# A nanobody against the zinc uptake regulator of *Candidatus* Tokpelaia

The starting design was a 116-residue nanobody (VHH) modelled against the zinc uptake regulator of an unclassified *Candidatus* Tokpelaia, possibly just one domain of that protein. All structures and binding effects here are model predictions, and experiments might show something different.

Target sequence: MKLTSKQDSVLSLLLQEKKTLSAYTILERLRHQGFRAPLQVYRVLDKLIELGLVHRLESMNSFIACSYPQFENHTLIAFTICKHCENITEFHNKILNEELNKYMQTIHFQEEGTKLEIRGTCALCQKRQVIS

Starting design: EVQLVESGGGLVQAGGSLRLFCAASGFTLSKPRMAWLRQAPGKRREWVALIQPNGKAVYADSVKDRFTISRDNAKNTVSLQMNSLKPEDTAIYFCARLGGGGIDLWGQGTQVTVSS

Residues are numbered sequentially along each chain, not by an antibody scheme.

The nanobody lay with its framework against a target helix. Its Trp47 packed on the target's Leu3, Asp8, Leu11, Ser12 and Leu15, while its Leu37, Arg45 and Trp106 gathered around target Gln16. CDR2 ran along the target's N terminus, making backbone hydrogen bonds to Met1 and Leu3, and framework Asp65 formed a salt bridge with target Lys2. CDR1 and CDR3 met the target loop around Ser67, and CDR3 also contacted target Leu15. Each trial made substitutions in the running best and was compared with it.

## The loops around target Ser67 and Leu53

In trial 1, G100Y in CDR3 was predicted to diminish binding. The backbone of Gly100 had hydrogen-bonded to target Ser67, and the tyrosine variant could not be placed reliably. The loop may have needed glycine's flexibility or lacked room for a ring.

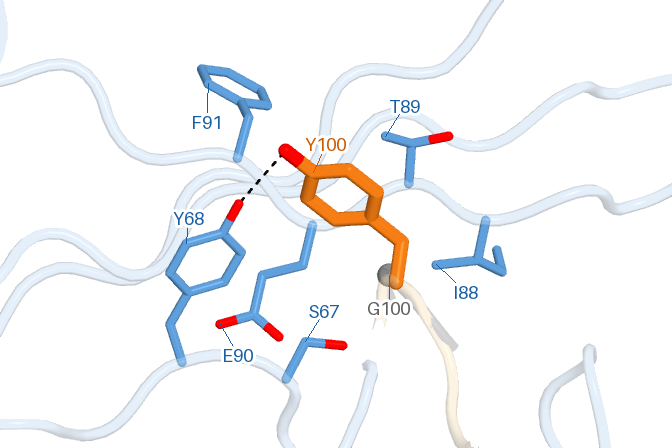
G100Y is shown near target Ser67, Tyr68 and Glu90, with the old side chain in gray, the new one in orange and target residues in blue. Here and below, any dashes link polar atoms that lie close in one sampled model; the discussion ignores those that don't recur across predictions.

Trial 2, R33Y in CDR1, was also predicted to diminish binding. Arg33 had hydrogen-bonded to the backbone of the target's Gly52, Cys66 and Ser67 and packed on its Leu53, Ser67 and Pro69. With tyrosine the binding mode became uncertain, perhaps because a rigid ring could not fit where a flexible chain had.

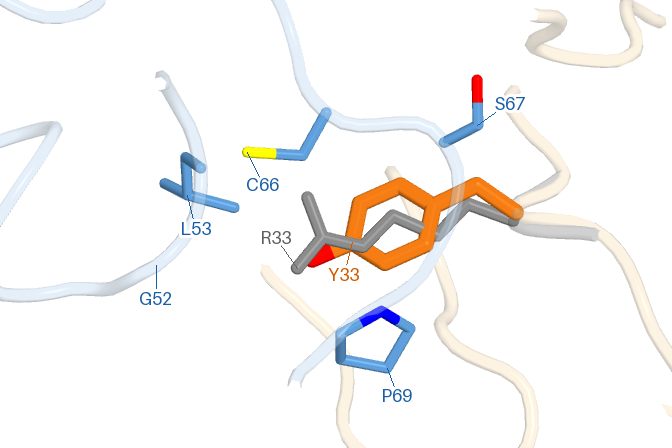
The R33Y variant is laid onto the earlier design's pose, beside target Gly52, Leu53, Cys66, Ser67 and Pro69.

Trial 3 paired A57L/V58F in CDR2 and was predicted to boost binding. Binder position 57 kept its backbone hydrogen bond to target Met1. Val58 had packed on the target's Leu3 and Leu53, and Phe58 extended this to Met1 and Leu51. Fuller coverage of that hydrophobic patch was a plausible cause, though this trial could not separate the two substitutions. Both entered the running best.

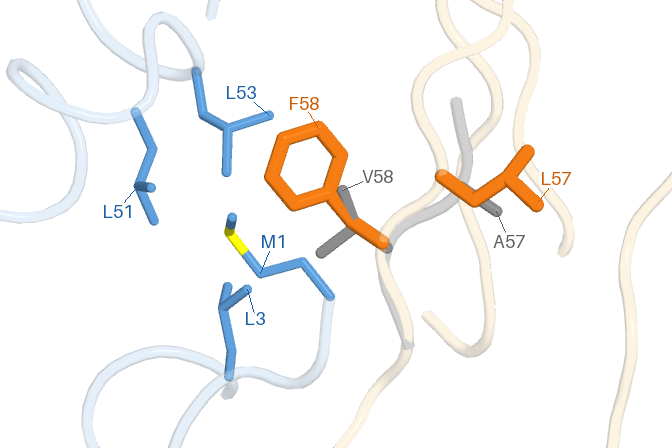
A57L/V58F is shown with target Met1, Leu3, Leu51 and Leu53.

With G102R in CDR3, trial 4 was predicted to diminish binding. Gly102 had made a backbone hydrogen bond to target Ala65, which passed to the binder's Gly101. Arg102 packed on the target's Glu17 and Lys18 and hydrogen-bonded to their backbone and to Asn87. Meanwhile, binder Arg33 lost its packing on target Ser67, and binder Arg45 lost a hydrogen bond to target Gln16. The new contacts apparently did not repay those losses.

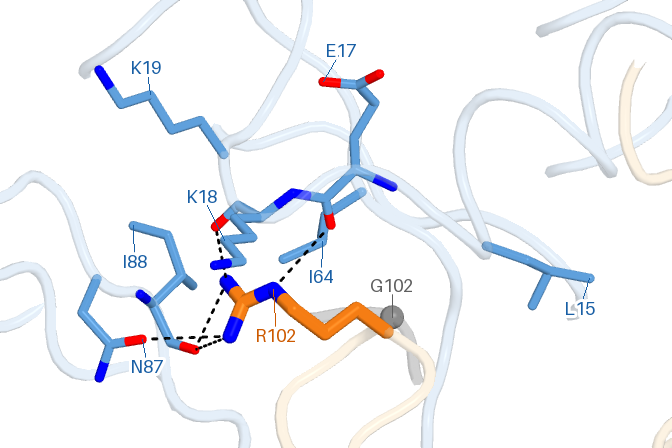
G102R is shown among target Glu17, Lys18, Ile64 and Asn87.

In trial 5, P32D in CDR1 was predicted to diminish binding sharply. Pro32 had only grazed target Ser67, yet the variant had no dependable pose. Direct contacts did not explain this, and the proline may instead have held the loop in shape.

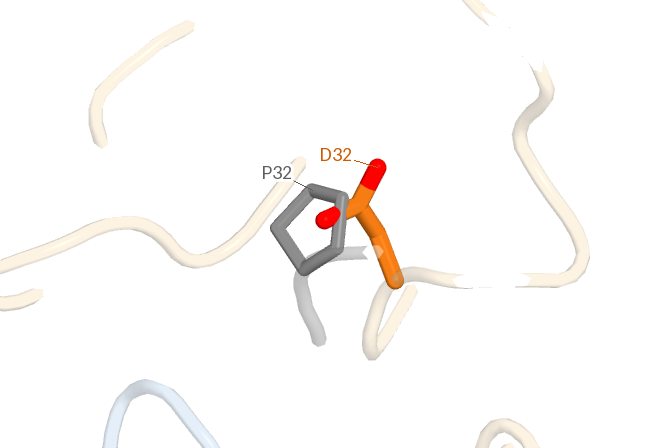
P32D is shown with no target residue close enough to be drawn.

L98Y in CDR3, trial 6, was likewise predicted to diminish binding greatly. Leu98 had packed on the target's Leu15 and Ser67, and no convincing complex emerged with tyrosine. A longer, polar-tipped ring probably fitted poorly in the space leucine had filled.

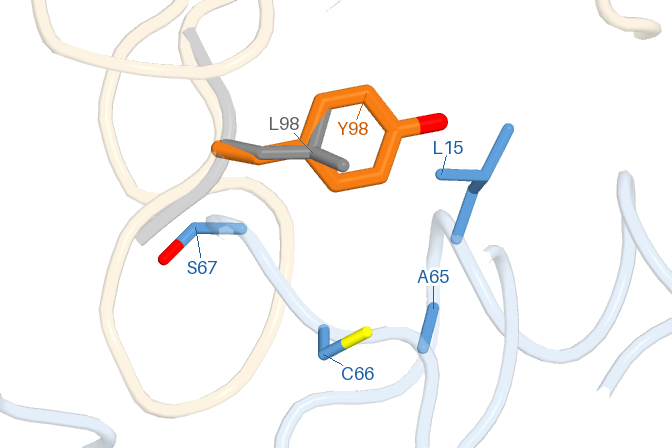
The L98Y variant is overlaid on the earlier design's pose, near target Leu15, Ala65, Cys66 and Ser67.

Trial 7 made two CDR2 substitutions, Q52F/K56L, and was predicted to diminish binding severely. Gln52 had packed on target Pro69, while Lys56 had scarcely reached target Met1. Replacing both polar residues with hydrophobic ones left the docking uncertain, and neither could be blamed individually.

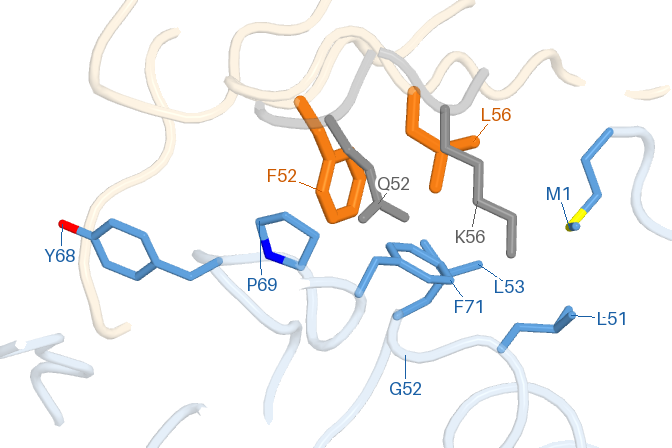
Q52F/K56L is shown with target Met1, Leu51, Gly52, Leu53 and Pro69.

In trial 8, R33S was predicted to boost binding. Serine gave up arginine's hydrogen bonds and packing and only brushed the target's Ser67 and Pro69. The binder's Gln52, however, gained a hydrogen bond to the backbone of target Gly52, previously a partner of Arg33. Taken with the tyrosine result, this suggested a crowded site where a small residue let its neighbor settle in. Ser33 was carried forward.

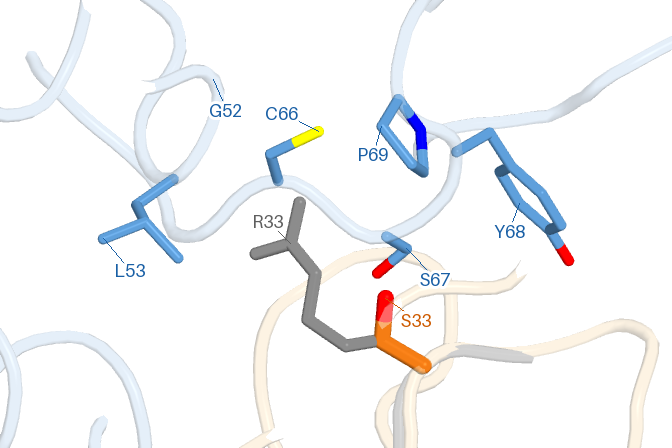
R33S is shown beside target Gly52, Leu53, Cys66, Ser67 and Pro69.

## The CDR2 strand and the edge of CDR3

Trial 9, Y59D, was predicted to diminish binding. Tyr59 had made backbone hydrogen bonds to the target's Met1 and Leu3, and Asp59 kept only the first. Binder Trp47 also lost hydrogen bonds to the target's Asp8 and Ser12, and binder Gly100 lost one it had by then formed with target Glu90. New contacts with the target's Ser67 and Lys2 did not appear to compensate. Aspartate is poorly suited to strands and may have loosened the backbone pairing.

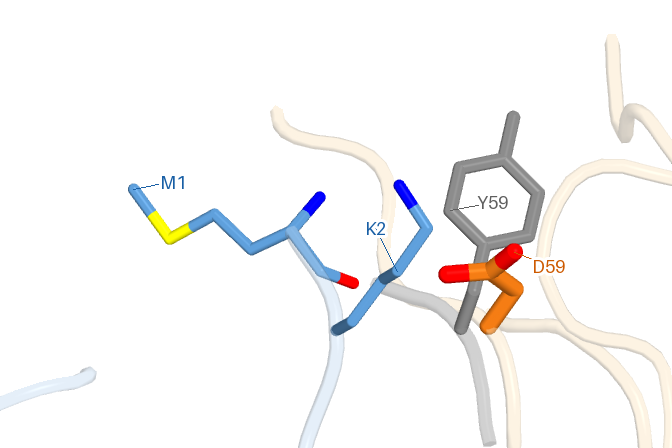
Y59D is shown next to target Met1 and Lys2.

Trial 10 restored the original valine with F58V and was predicted to diminish binding greatly. In the running best, Phe58 packed on the target's Met1 and Leu53. Valine touched both, plus Leu3, and the binder's Ser33 and Lys56 gained contacts, but its Trp47 and Gly100 lost hydrogen bonds to target Asp8 and Glu90, respectively. Because Leu57 stayed in place, the result showed that phenylalanine mattered in its own right, probably by filling the patch better.

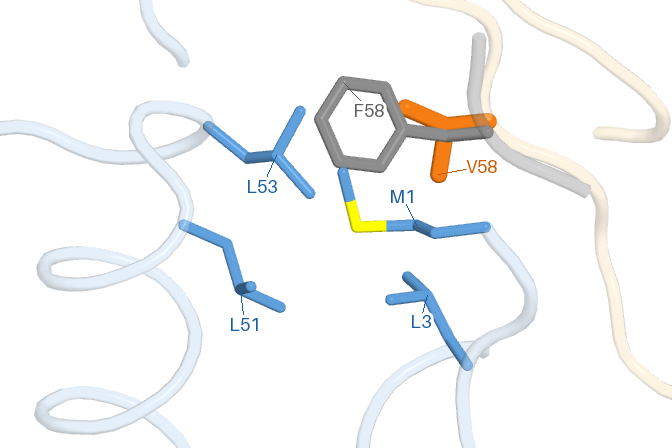
F58V is shown against target Met1, Leu3, Leu51 and Leu53.

In trial 11, D104E in CDR3 was predicted to diminish binding. Asp104 had made only glancing contact with target Lys18, and the longer glutamate found no consistent partner. Binder Ser33 gained a hydrogen bond to target Ser67, but the framework's Arg45 and Trp47 lost hydrogen bonds to the target's Gln16, Asp8 and Ser12. The effect seemed indirect, a disturbance of how the framework sat on the helix.

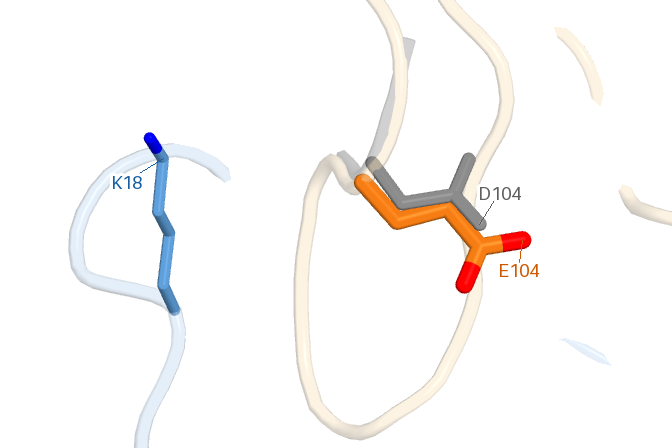
D104E is shown near target Lys18.

Y59A/G99Q, in trial 12, was predicted to diminish binding as well. Like aspartate, Ala59 kept the backbone hydrogen bond to target Met1 and lost the one to Leu3. Gly99 had lightly touched target Ser67, and Gln99 added only a faint contact with Tyr68. The bond between binder Gly100 and target Glu90 also disappeared. Either substitution could have been responsible, although the repeated loss at Leu3 suggested that tyrosine helped position the strand.

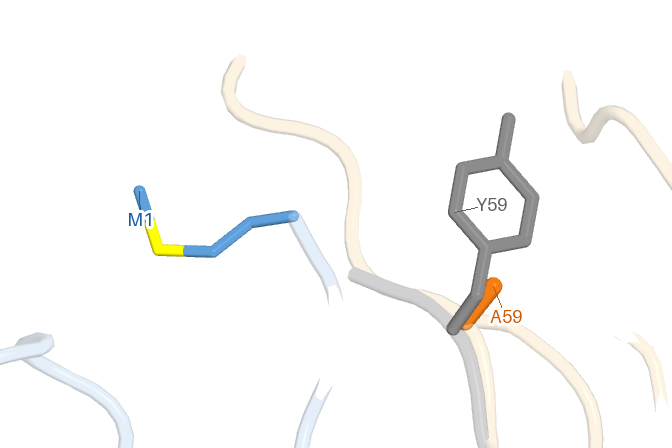
Y59A is shown beside target Met1.

## CDR2 and the flank of CDR3

Trial 13 combined L50I/F58M and was predicted to diminish binding sharply. Leu50 had packed on target Leu53, and Phe58 on the target's Met1 and Leu53. Both replacements were hydrophobic, yet the variant had no reliable pose. Shape therefore seemed to matter here, though the two effects could not be separated.

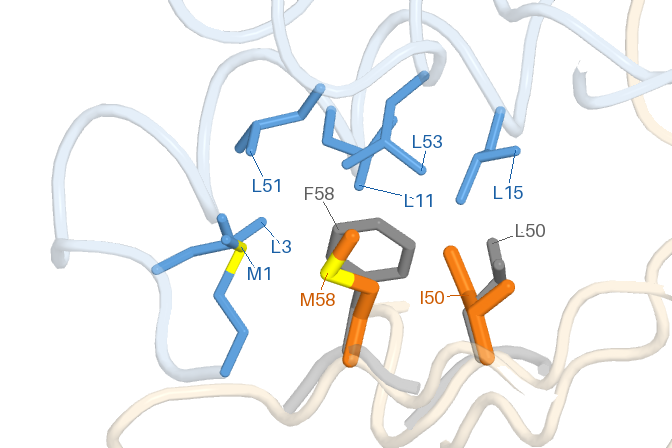
L50I/F58M is shown with target Met1, Leu3, Leu11, Leu15 and Leu53.

L50H alone, in trial 14, was predicted to diminish binding severely. Leucine's contact with target Leu53 gave way to a complex that could not be modelled with confidence. A polar ring was probably a poor match for these hydrophobic surroundings.

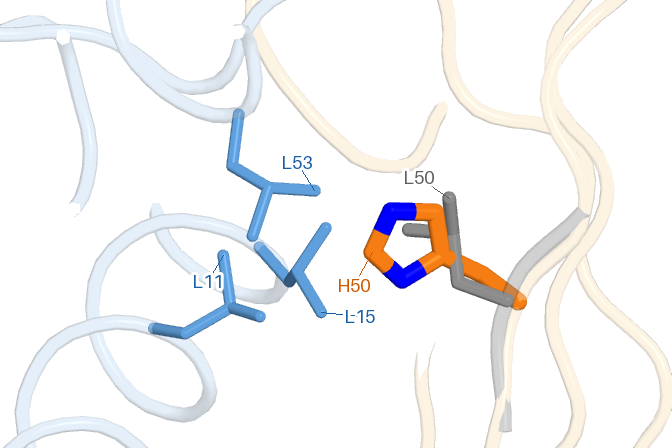
The L50H variant is laid onto the earlier design's pose, near target Leu11, Leu15 and Leu53.

In trial 15, P53V in CDR2 was predicted to boost binding. Valine packed on target Pro69, as proline had, and the binder's Asn54 now packed there too. Removing proline's backbone constraint may have let the turn settle closer while keeping a small hydrophobic contact. Val53 joined the running best.

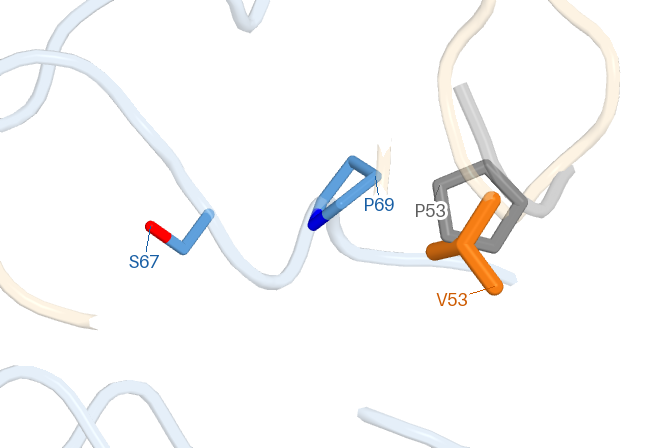
P53V is shown with target Ser67 and Pro69.

G102Y, in trial 16, was predicted to leave binding about the same. In the running best, Gly102 only skimmed the target's Leu15, Glu17 and Ser67. Tyrosine packed on the target's Glu17, Lys18, Lys19 and Ile64 and hydrogen-bonded to the backbone of Ile88, while binder Gly101 gained a hydrogen bond to target Ser67. As with arginine, extra contacts brought no advantage, for reasons the contacts did not reveal. Glycine was retained.

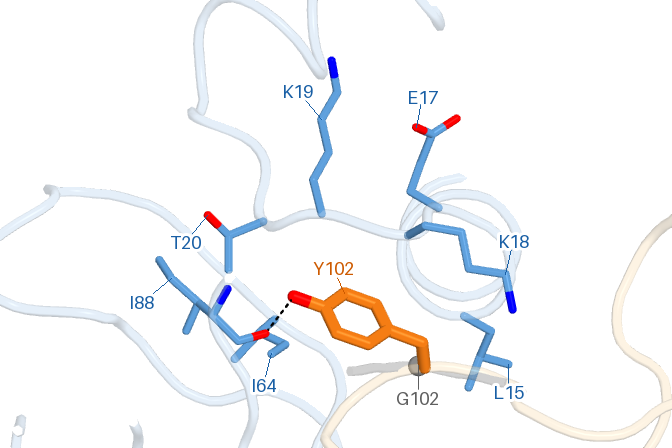
G102Y is shown among target Glu17, Lys18, Lys19, Ile64 and Ile88.

Trial 17, L50E, was predicted to diminish binding greatly. Leu50 by then had only marginal contact with target Leu53, but the glutamate variant could not be docked convincingly. Burying a charge near the target's leucines was probably costly, and Leu50 may also have supported neighboring binder side chains.

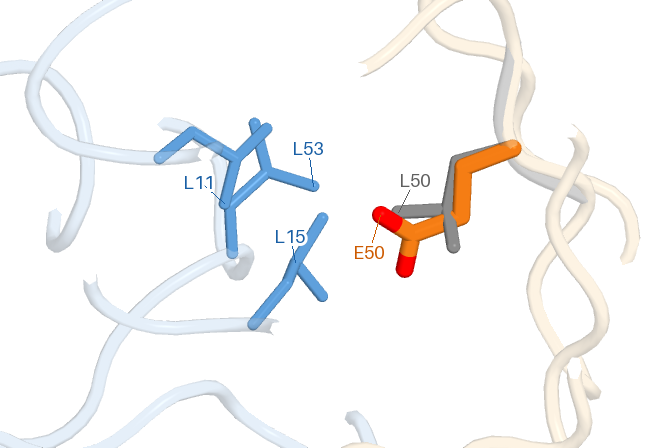
The L50E variant is overlaid on the earlier design's pose, beside target Leu11, Leu15 and Leu53.

In trial 18, F58W was predicted to diminish binding sharply. Tryptophan added the target's Leu3 and Leu51 to phenylalanine's contacts with Met1 and Leu53, but binder Tyr59 lost its backbone hydrogen bond to target Leu3. The larger ring may have pushed the paired strands apart. With valine also disfavored, the patch appeared to suit a side chain of phenylalanine's size.

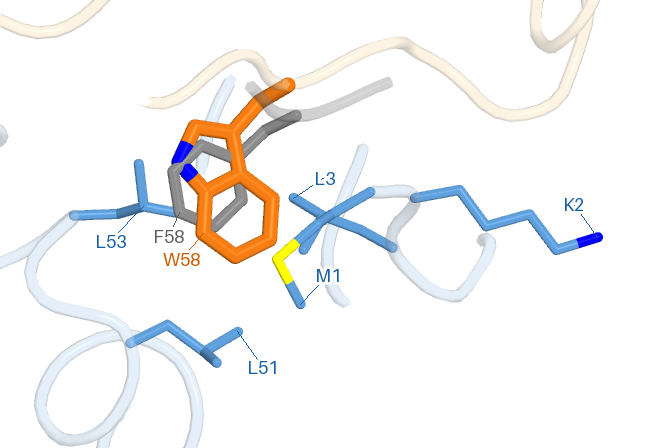
F58W is shown against target Met1, Lys2, Leu3, Leu51 and Leu53.

## The assembled interface

The best design overall was the one from trial 15, carrying R33S/P53V/A57L/V58F. Its interface was modelled with confidence, and it was predicted to bind far better than the starting design.

Final design: EVQLVESGGGLVQAGGSLRLFCAASGFTLSKPSMAWLRQAPGKRREWVALIQVNGKLFYADSVKDRFTISRDNAKNTVSLQMNSLKPEDTAIYFCARLGGGGIDLWGQGTQVTVSS

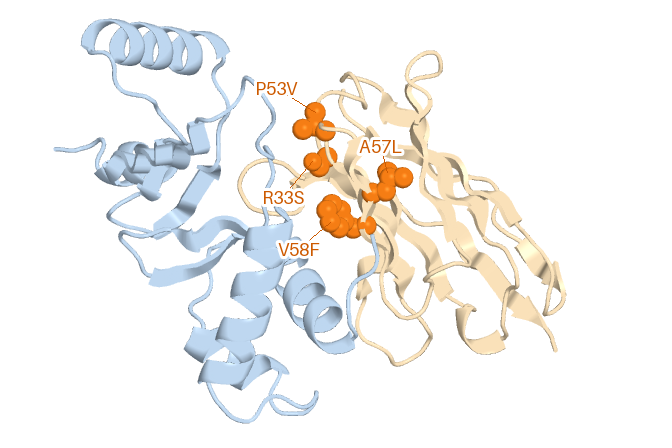
The whole final complex is shown with the target in pale blue, the binder in pale orange and the side chains that differ from the start as orange spheres.

## What the target wants from a binder

The predictions favored a binder that held three parts of the target. On the helix, binder Trp47 covered the face from Asp8 to Leu15, binder Leu98 and Ile103 packed on Leu15, and binder Leu37, Arg45 and Trp106 surrounded Gln16. Of these, only Leu98 was varied, and it was strongly preferred to tyrosine.

At the target's N terminus and Leu53 patch, the predictions favored backbone pairing through binder Leu57 and Tyr59, with phenylalanine at 58 and leucine at 50. The salt bridge from binder Asp65 to target Lys2 was still present in the final design. Around the target's Gly52 and Pro69, the preferred binder had a small serine at 33, a glutamine free to hydrogen-bond at 52 and valine at 53.

The predictions argued against polar or charged residues at binder position 50, valine or tryptophan at 58, tyrosine at 33 or 100, and the hydrophobic pair at 52 and 56. They also favored keeping Pro32 and Asp104, although neither made much contact. Large side chains at 102 added contacts without improving predicted binding, so a close fit that preserved the surrounding hydrogen bonds appeared to matter more than touching more of the target.